# Substitutions in a nanobody against a bacteriocin immunity protein

The target is a bacteriocin immunity protein from Lactiplantibacillus, or possibly one domain of it. Its site is a largely helical surface, bordered by loops, that mixes hydrophobic and polar side chains.

Target sequence: MFLKSKRPAILNQVGDLVQNSTISPAERQLLLAAQKGLASGHYDEQVAQQLKRQLSVLAMNRHLTPAMTSFFIELSRQYLGYGQRGMVSLW

Starting nanobody (VHH): QVQLQESGGGLVQAGGSLRLSCAASGNISSNYVLGWYRQAPGKEREFVAGILLGSTDYADSVKGRFTISRDNAKNTVYLQMNSLKPEDTAVYYCAARDVITDASYWGQGTQVTVSS

The two are predicted to dock like this:
Amino acid sequence: MFLKSKRPAILNQVGDLVQNSTISPAERQLLLAAQKGLASGHYDEQVAQQLKRQLSVLAMNRHLTPAMTSFFIELSRQYLGYGQRGMVSLW
Amino acid sequence: QVQLQESGGGLVQAGGSLRLSCAASGNISSNYVLGWYRQAPGKEREFVAGILLGSTDYADSVKGRFTISRDNAKNTVYLQMNSLKPEDTAVYYCAARDVITDASYWGQGTQVTVSS
């Protein structure tokens, strides 16, 4: 069984997470930018890859909140790109 | 549980290059932030470069000169240091942090000395 080509549930969580009172202002800002991208009709993969990249940088400099850690790990699993398969990685 | 060992340090003239390696033993997954930090005598340890899931970040002082990379097959992270300056002189530490558990691991450090 496979999912049809529609917006994956993980990206639907962006709207819910933006409203989550436990995430940091920095995390919320990244989610708002992603939400705007999705609403503007940008490709889901492009929005997801940018969000993953931005969250990775944030995670390198400080700890993500628990809700965002869970989201980040699952987002990274669903959108394999830079670093996962080596095909689009700069290293 | 995770052990990190740096190598590749040494003495180099200003303008020269070095490549640091950090070999990890133990279970390192893609969810680890891997990074390089440095500490000069009398100064606090400072961030140099980090890599997580193919994304990289650098301290402003090294952008354009240093490149971090990871070889997952060899469980090794690298720091290519070009256009070295005397102010890059420091002990360089490899570090790993599991973003899920926040467990952190550090290597013992490797000395880099840049002569004028």

Both chains are numbered sequentially, without antibody numbering. Every structure and effect on binding here comes from computation, not experiment. Each trial modifies the binder that is best so far, called the current lead.

## Trial 1: L52F

The binder's Leu52, in CDR2, rests against target Ser56, Met60 and Phe72. Does L52F help or harm predicted binding?

Prediction: It harms it. The variant has no reliable pose, so its contacts are unknown. Phenylalanine is hydrophobic too, but its rigid ring may be too bulky here.

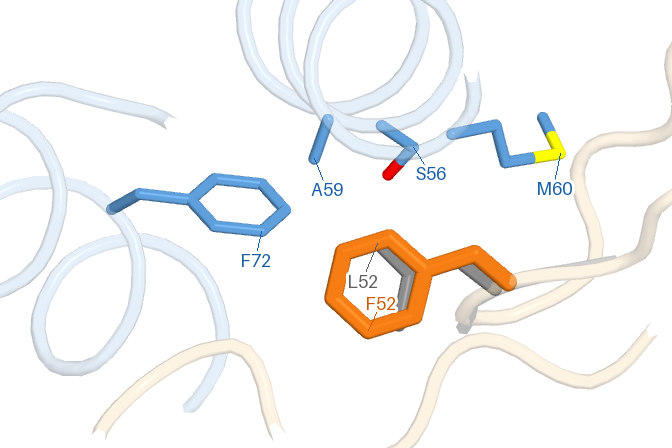
L52F near target Ser56, Met60 and Phe72, with the old side chain gray, the new one orange and target residues blue. In every panel, a dashed line is a polar contact in that particular model; the text goes by what most predictions agree on, which may be fewer bonds.

## Trial 2: L53D

Next in CDR2, Leu53 lies against target Phe72 and Ser76. Would you expect L53D to make the binder stick better?

Prediction: No, it makes binding worse, and the pose becomes uncertain. A carboxylate probably gives up water here while offering little to a hydrophobic ring.

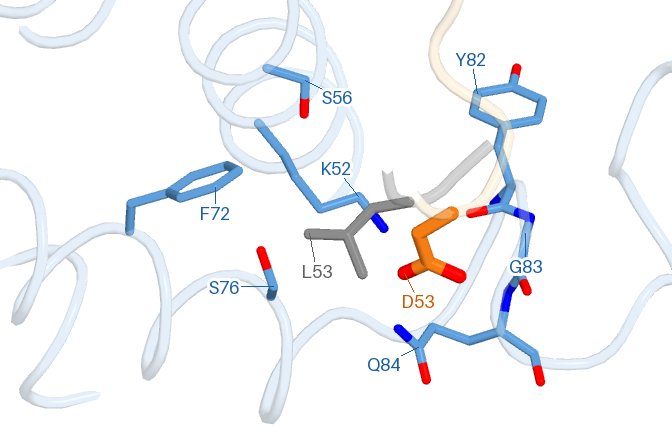
L53D overlaid on the lead's pose, near target Phe72 and Ser76.

## Trial 3: V33K+R97K

Val33 in CDR1 contacts target Met60, while Arg97 in CDR3 hydrogen-bonds to the backbone of target Ala59. Does V33K+R97K weaken or strengthen the modelled association?

Prediction: It weakens it greatly, leaving no dependable pose. Lys33 may put charge against a hydrophobic residue, and Lys97 lacks arginine's broad hydrogen-bonding group. Either could be responsible.

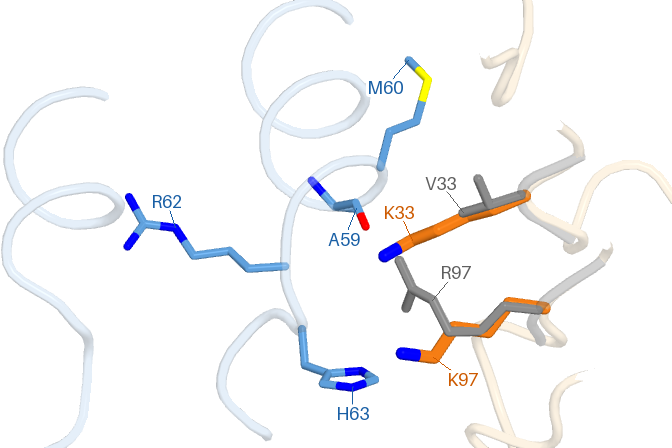
V33K+R97K overlaid on the lead's pose, near target Ala59 and Met60.

## Trial 4: V33Y

Here only the binder's Val33, the neighbor of target Met60, changes. What is the impact of V33Y on predicted binding strength?

Prediction: Binding strength falls sharply, and the binder cannot be placed with confidence. Tyrosine, like lysine, is much longer than valine, suggesting that space is limited.

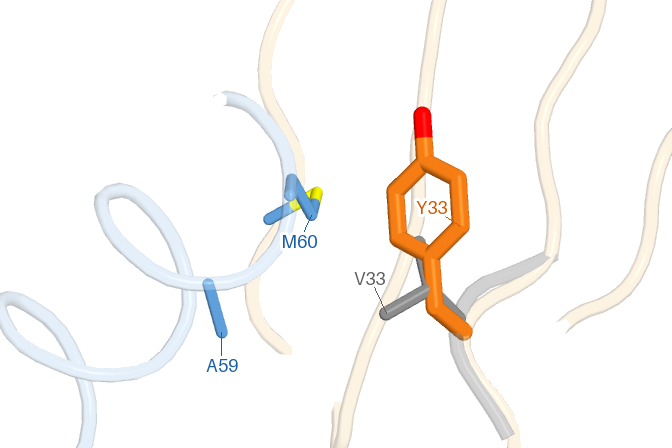
V33Y overlaid on the lead's pose, near target Ala59 and Met60.

## Trial 5: L53I

The binder's Leu53, beside target Phe72 and Ser76, becomes its isomer. Briefly: L53I and predicted binding?

Prediction: It impairs it, with no clear pose. Isoleucine is similarly hydrophobic but branches nearer the backbone, so shape seems to matter as well.

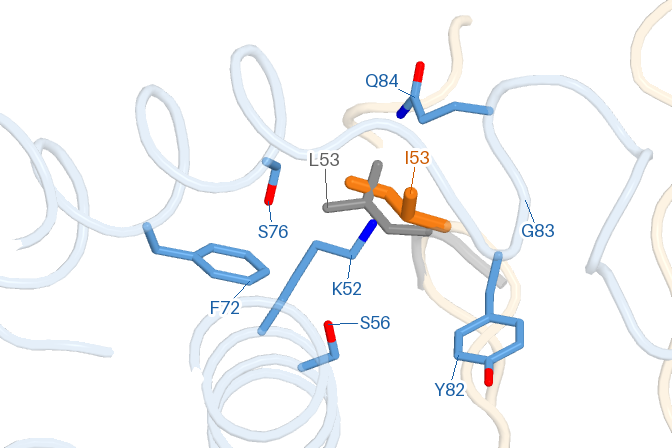
L53I overlaid on the lead's pose, near target Phe72 and Ser76.

## Trial 6: L52I+L53I

Together, these CDR2 leucines cover target Ser56, Met60, Phe72 and Ser76. Which way does predicted affinity move with L52I+L53I?

Prediction: Downward, and the pose is unresolved. L53I is already unfavorable alone, so this says little about isoleucine at position 52.

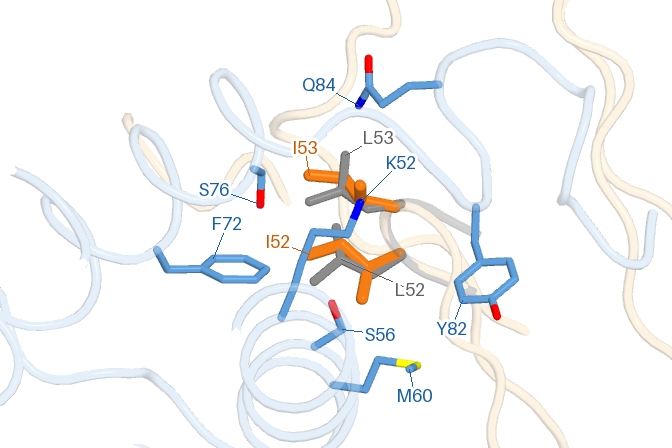
L52I+L53I overlaid on the lead's pose, near target Ser56, Met60, Phe72 and Ser76.

## Trial 7: D57N+D102S

Asp57 in CDR2 touches target Val57 and Met60 and hydrogen-bonds to target Asn61. Asp102 in CDR3 lies against target His63 and hydrogen-bonds to it. Does D57N+D102S help or harm predicted binding?

Prediction: It harms it, and no trustworthy pose emerges. Serine may be too short to hold the histidine, though the two substitutions cannot be separated.

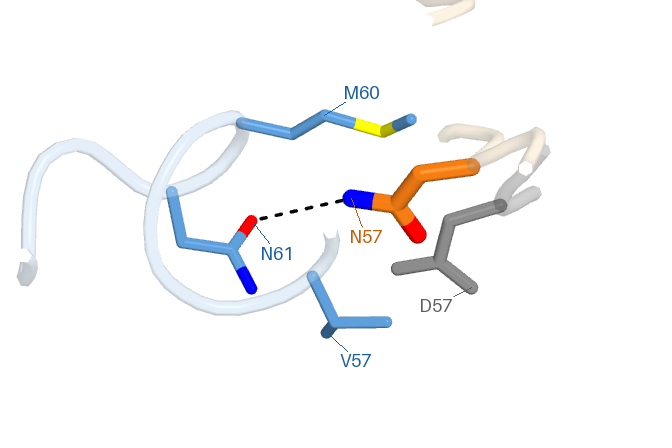
D57N near target Val57, Met60 and Asn61.

## Trial 8: R97V+V99S

In CDR3, Arg97 bonds to the backbone of target Ala59, and Val99 grazes target Thr69. Would you expect R97V+V99S to make the binder stick better?

Prediction: No, binding worsens and the placement is doubtful. Valine's side chain cannot donate a hydrogen bond, a plausible cause, although Ser99 may contribute.

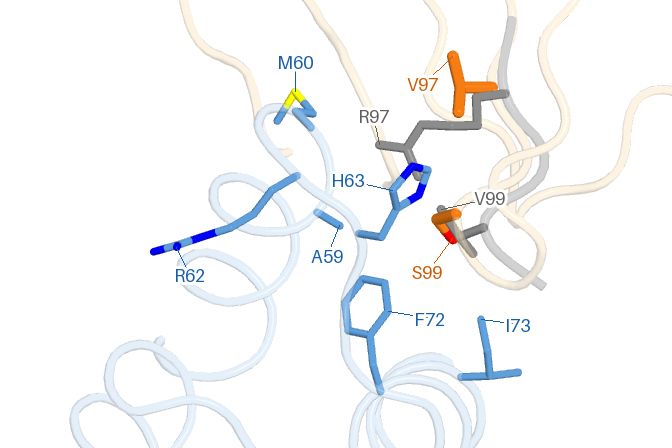
R97V+V99S overlaid on the lead's pose, near target Ala59, His63 and Ile73.

## Trial 9: G50F+R97W

Gly50 in CDR2 only brushes target Met60, while the binder's Arg97 reaches the backbone of target Ala59. Does G50F+R97W weaken or strengthen the modelled association?

Prediction: It weakens it, with no settled pose. Two large rings may crowd the interface, and tryptophan is unlikely to reproduce arginine's bond.

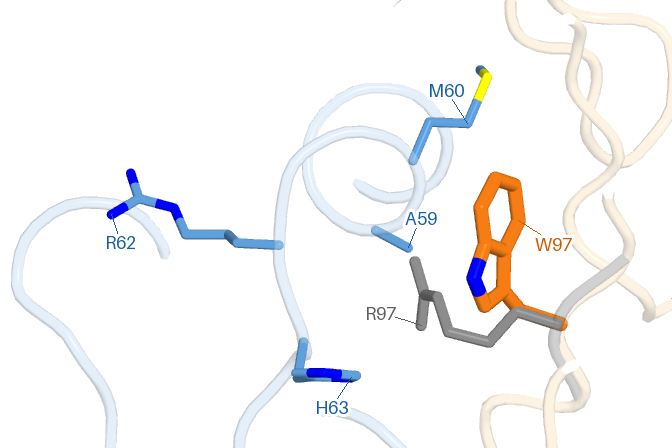
R97W overlaid on the lead's pose, near target Ala59 and Met60.

## Trial 10: L52V+D57P

The binder's Leu52 meets target Ser56, Met60 and Phe72, and its Asp57 meets target Val57, Met60 and Asn61. What is the impact of L52V+D57P on predicted binding strength?

Prediction: Binding strength increases, and this variant becomes the current lead. Val52 keeps leucine's partners, while Pro57 sits against target Ser56 and Val57, giving up the Asn61 hydrogen bond. The pose shifts: framework residues Tyr37 and Phe47 now contact target Met60, Tyr37 also bonds to its backbone, and the binder's Asn31 loses its packing on target Ile73. A more compact, less polar CDR2 may let the framework approach, but neither substitution can be credited alone.

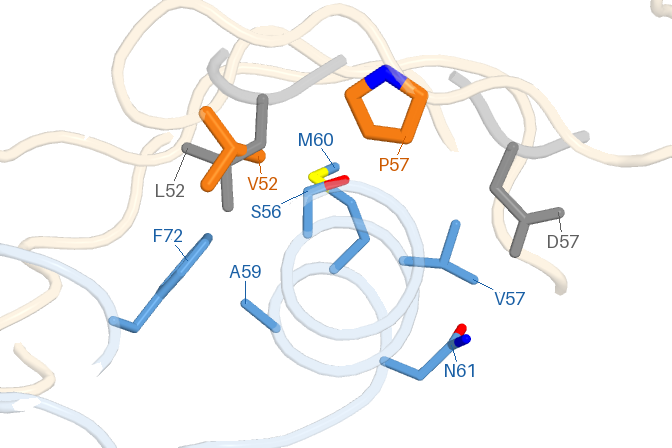
L52V+D57P near target Ser56, Val57, Met60, Asn61 and Phe72.

## Trial 11: S55G+P57D

In CDR2, Ser55 skims target Lys52 and Ser56, and Pro57 rests on target Ser56 and Val57. Briefly: S55G+P57D and predicted binding?

Prediction: It impairs it severely, and the pose is no longer reliable. Adding glycine and removing proline both free the backbone, which may loosen the loop.

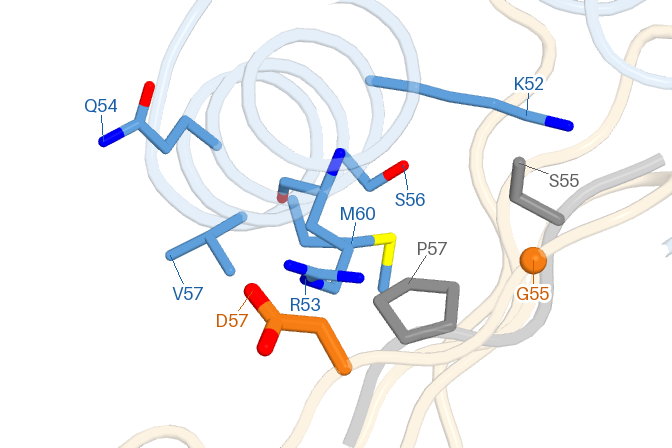
S55G+P57D near target Lys52, Ser56 and Val57.

## Trial 12: L34I+V99Y

Leu34 in CDR1 has slight contact with target Met60, as does Val99 in CDR3 with target Thr69 and Ile73. Which way does predicted affinity move with L34I+V99Y?

Prediction: Steeply downward, without a credible pose. Such light contacts do not explain the drop; tyrosine's bulk or altered packing within the binder might.

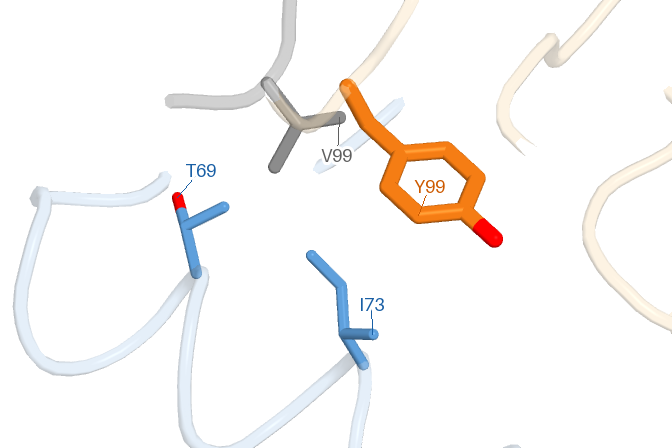
V99Y near target Thr69 and Ile73.

## Trial 13: L34M+R97P

The binder's Leu34 grazes target Met60, and its Arg97 still bonds to the backbone of target Ala59. Does L34M+R97P help or harm predicted binding?

Prediction: It harms it greatly, leaving the pose in doubt. Proline cannot make that bond and may distort the base of CDR3, though Met34 could share the blame.

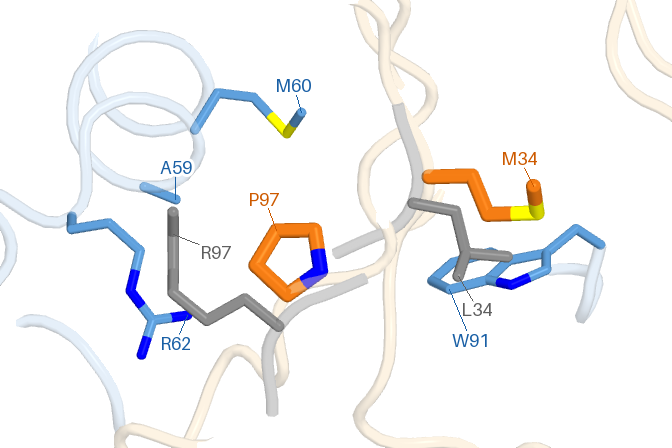
L34M+R97P near target Ala59 and Met60.

## Trial 14: L34G

Now the binder's Leu34, at the fringe of target Met60, changes alone. Would you expect L34G to make the binder stick better?

Prediction: No, binding is much worse, with no convincing pose. This position typically points into a nanobody's core, so leucine may support the binding loops. That would fit the isoleucine and methionine results too.

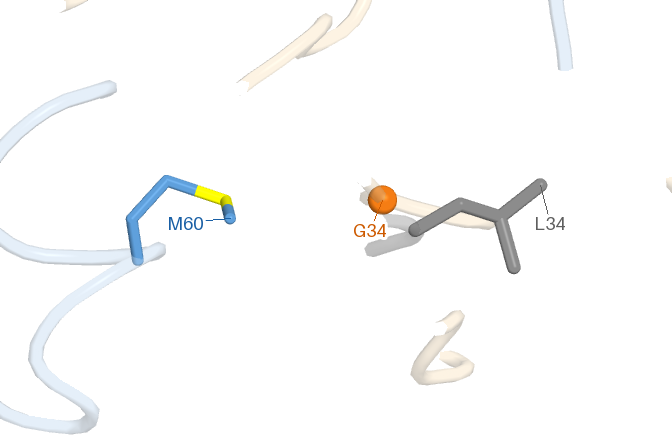
L34G near target Met60.

## Trial 15: S55Q

Ser55 in CDR2 only just reaches target Lys52 and Ser56. Does S55Q weaken or strengthen the modelled association?

Prediction: It strengthens it, giving a new current lead. Gln55 packs against both residues, probably because it is longer yet still suits polar surroundings. The gain comes despite the binder's Leu53 losing contact with target Ser76, and its Ile100 with target Ile73.

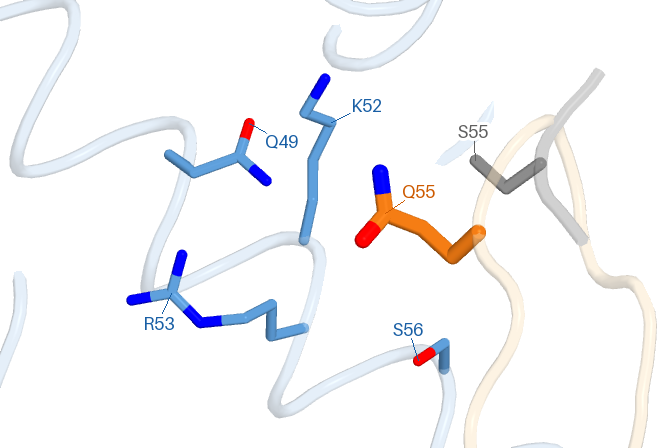
S55Q near target Lys52 and Ser56.

## Trial 16: L53Y

The binder's Leu53 now lies against target Phe72 and Ile73. What is the impact of L53Y on predicted binding strength?

Prediction: Binding strength decreases sharply, and the pose is uncertain. Taken with aspartate and isoleucine, tyrosine suggests that this patch needs both leucine's hydrophobicity and its shape.

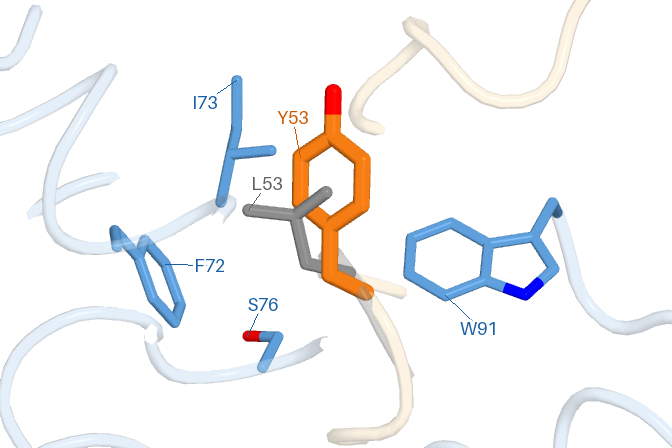
L53Y overlaid on the lead's pose, near target Phe72 and Ile73.

## Trial 17: G50L+D102G

The binder's Gly50 sits at the edge of target Met60, and its Asp102 hydrogen-bonds to target His63. Briefly: G50L+D102G and predicted binding?

Prediction: It impairs it badly, with no dependable placement. Leucine may crowd the methionine, while glycine removes a bonding side chain. Either or both could matter.

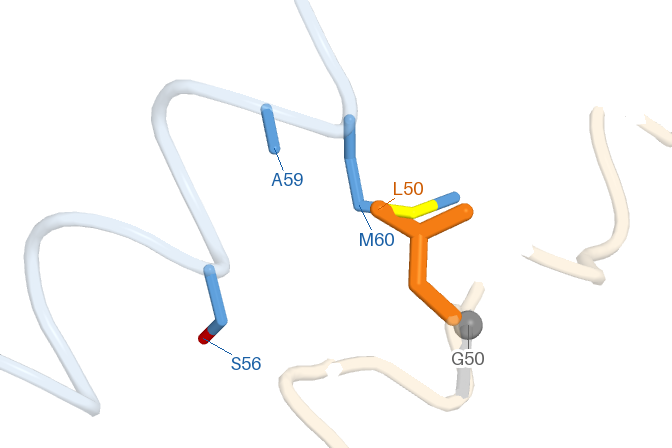
G50L overlaid on the lead's pose, near target Ser56, Ala59 and Met60.

## Trial 18: N31F+S104D

Asn31 in CDR1 brushes target Ile73, and Ser104 in CDR3 has no consistent target contact. Which way does predicted affinity move with N31F+S104D?

Prediction: Strongly upward, making this the current lead. Asp104 hydrogen-bonds to target His63, while Phe31 only grazes target Leu90. The binder's Phe47 gains contact with target Val57 and Asn61, and its Val33 leaves target Met60. A second carboxylate at the histidine is an attractive explanation, but neither substitution is tested alone.

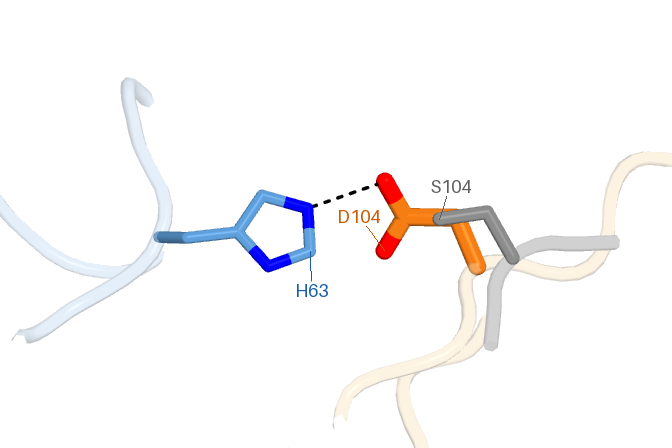
S104D near target His63.

## Trial 19: Q55S

The binder's Gln55 leans on target Lys52 and Ser56. Does Q55S help or harm predicted binding?

Prediction: It harms it, so Gln55 stays. Serine again makes only marginal contact with these residues, supporting the inference that glutamine's reach matters.

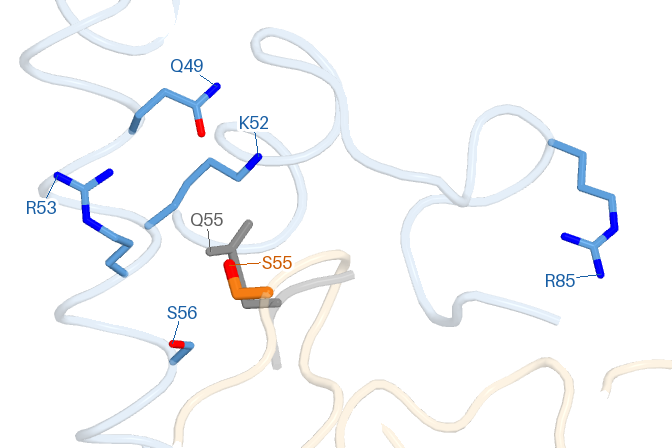
Q55S near target Lys52 and Ser56.

## What the predictions favor

The best design comes from trial 18 and carries N31F+L52V+S55Q+D57P+S104D. Its modelled interface is confident, and it is predicted to bind far better than the start.

Final sequence: QVQLQESGGGLVQAGGSLRLSCAASGNISSFYVLGWYRQAPGKEREFVAGIVLGQTPYADSVKGRFTISRDNAKNTVYLQMNSLKPEDTAVYYCAARDVITDADYWGQGTQVTVSS

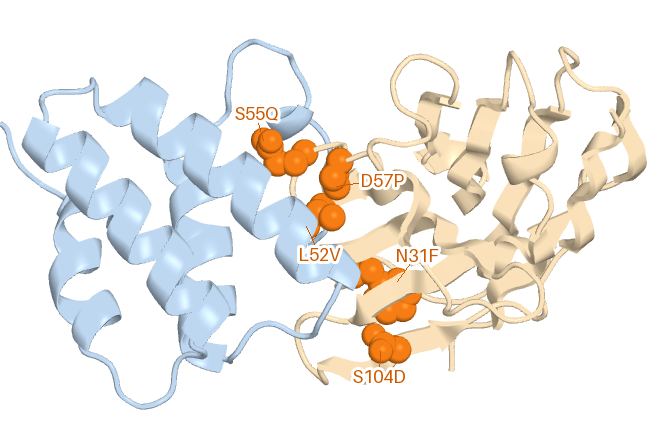
The final complex, with the target pale blue, the binder pale orange and side chains that differ from the start as orange spheres.

The predictions favor close hydrophobic cover for target Val57, Met60, Phe72 and Ile73. CDR2 supplies compact Val52 and Pro57, plus Leu53, which also reaches target Leu90. The framework adds aromatic Tyr37 and Phe47 at target Met60, and the binder's Tyr32 rests on target Thr69.

Polar parts of the site appear to want side chains with reach. The binder's Gln55 extends to target Lys52 and Ser56, its Arg97 bonds to the backbone of target Ala59 and Arg62, and its Asp102 and Asp104 both bond to target His63.

In the binder, the predictions argue against large rings at positions 33, 52 and 53, charge or isoleucine at 53, and short side chains at 55. They also favor keeping Leu34 and, more tentatively because they change only in pairs, Gly50, Arg97, Val99 and Asp102.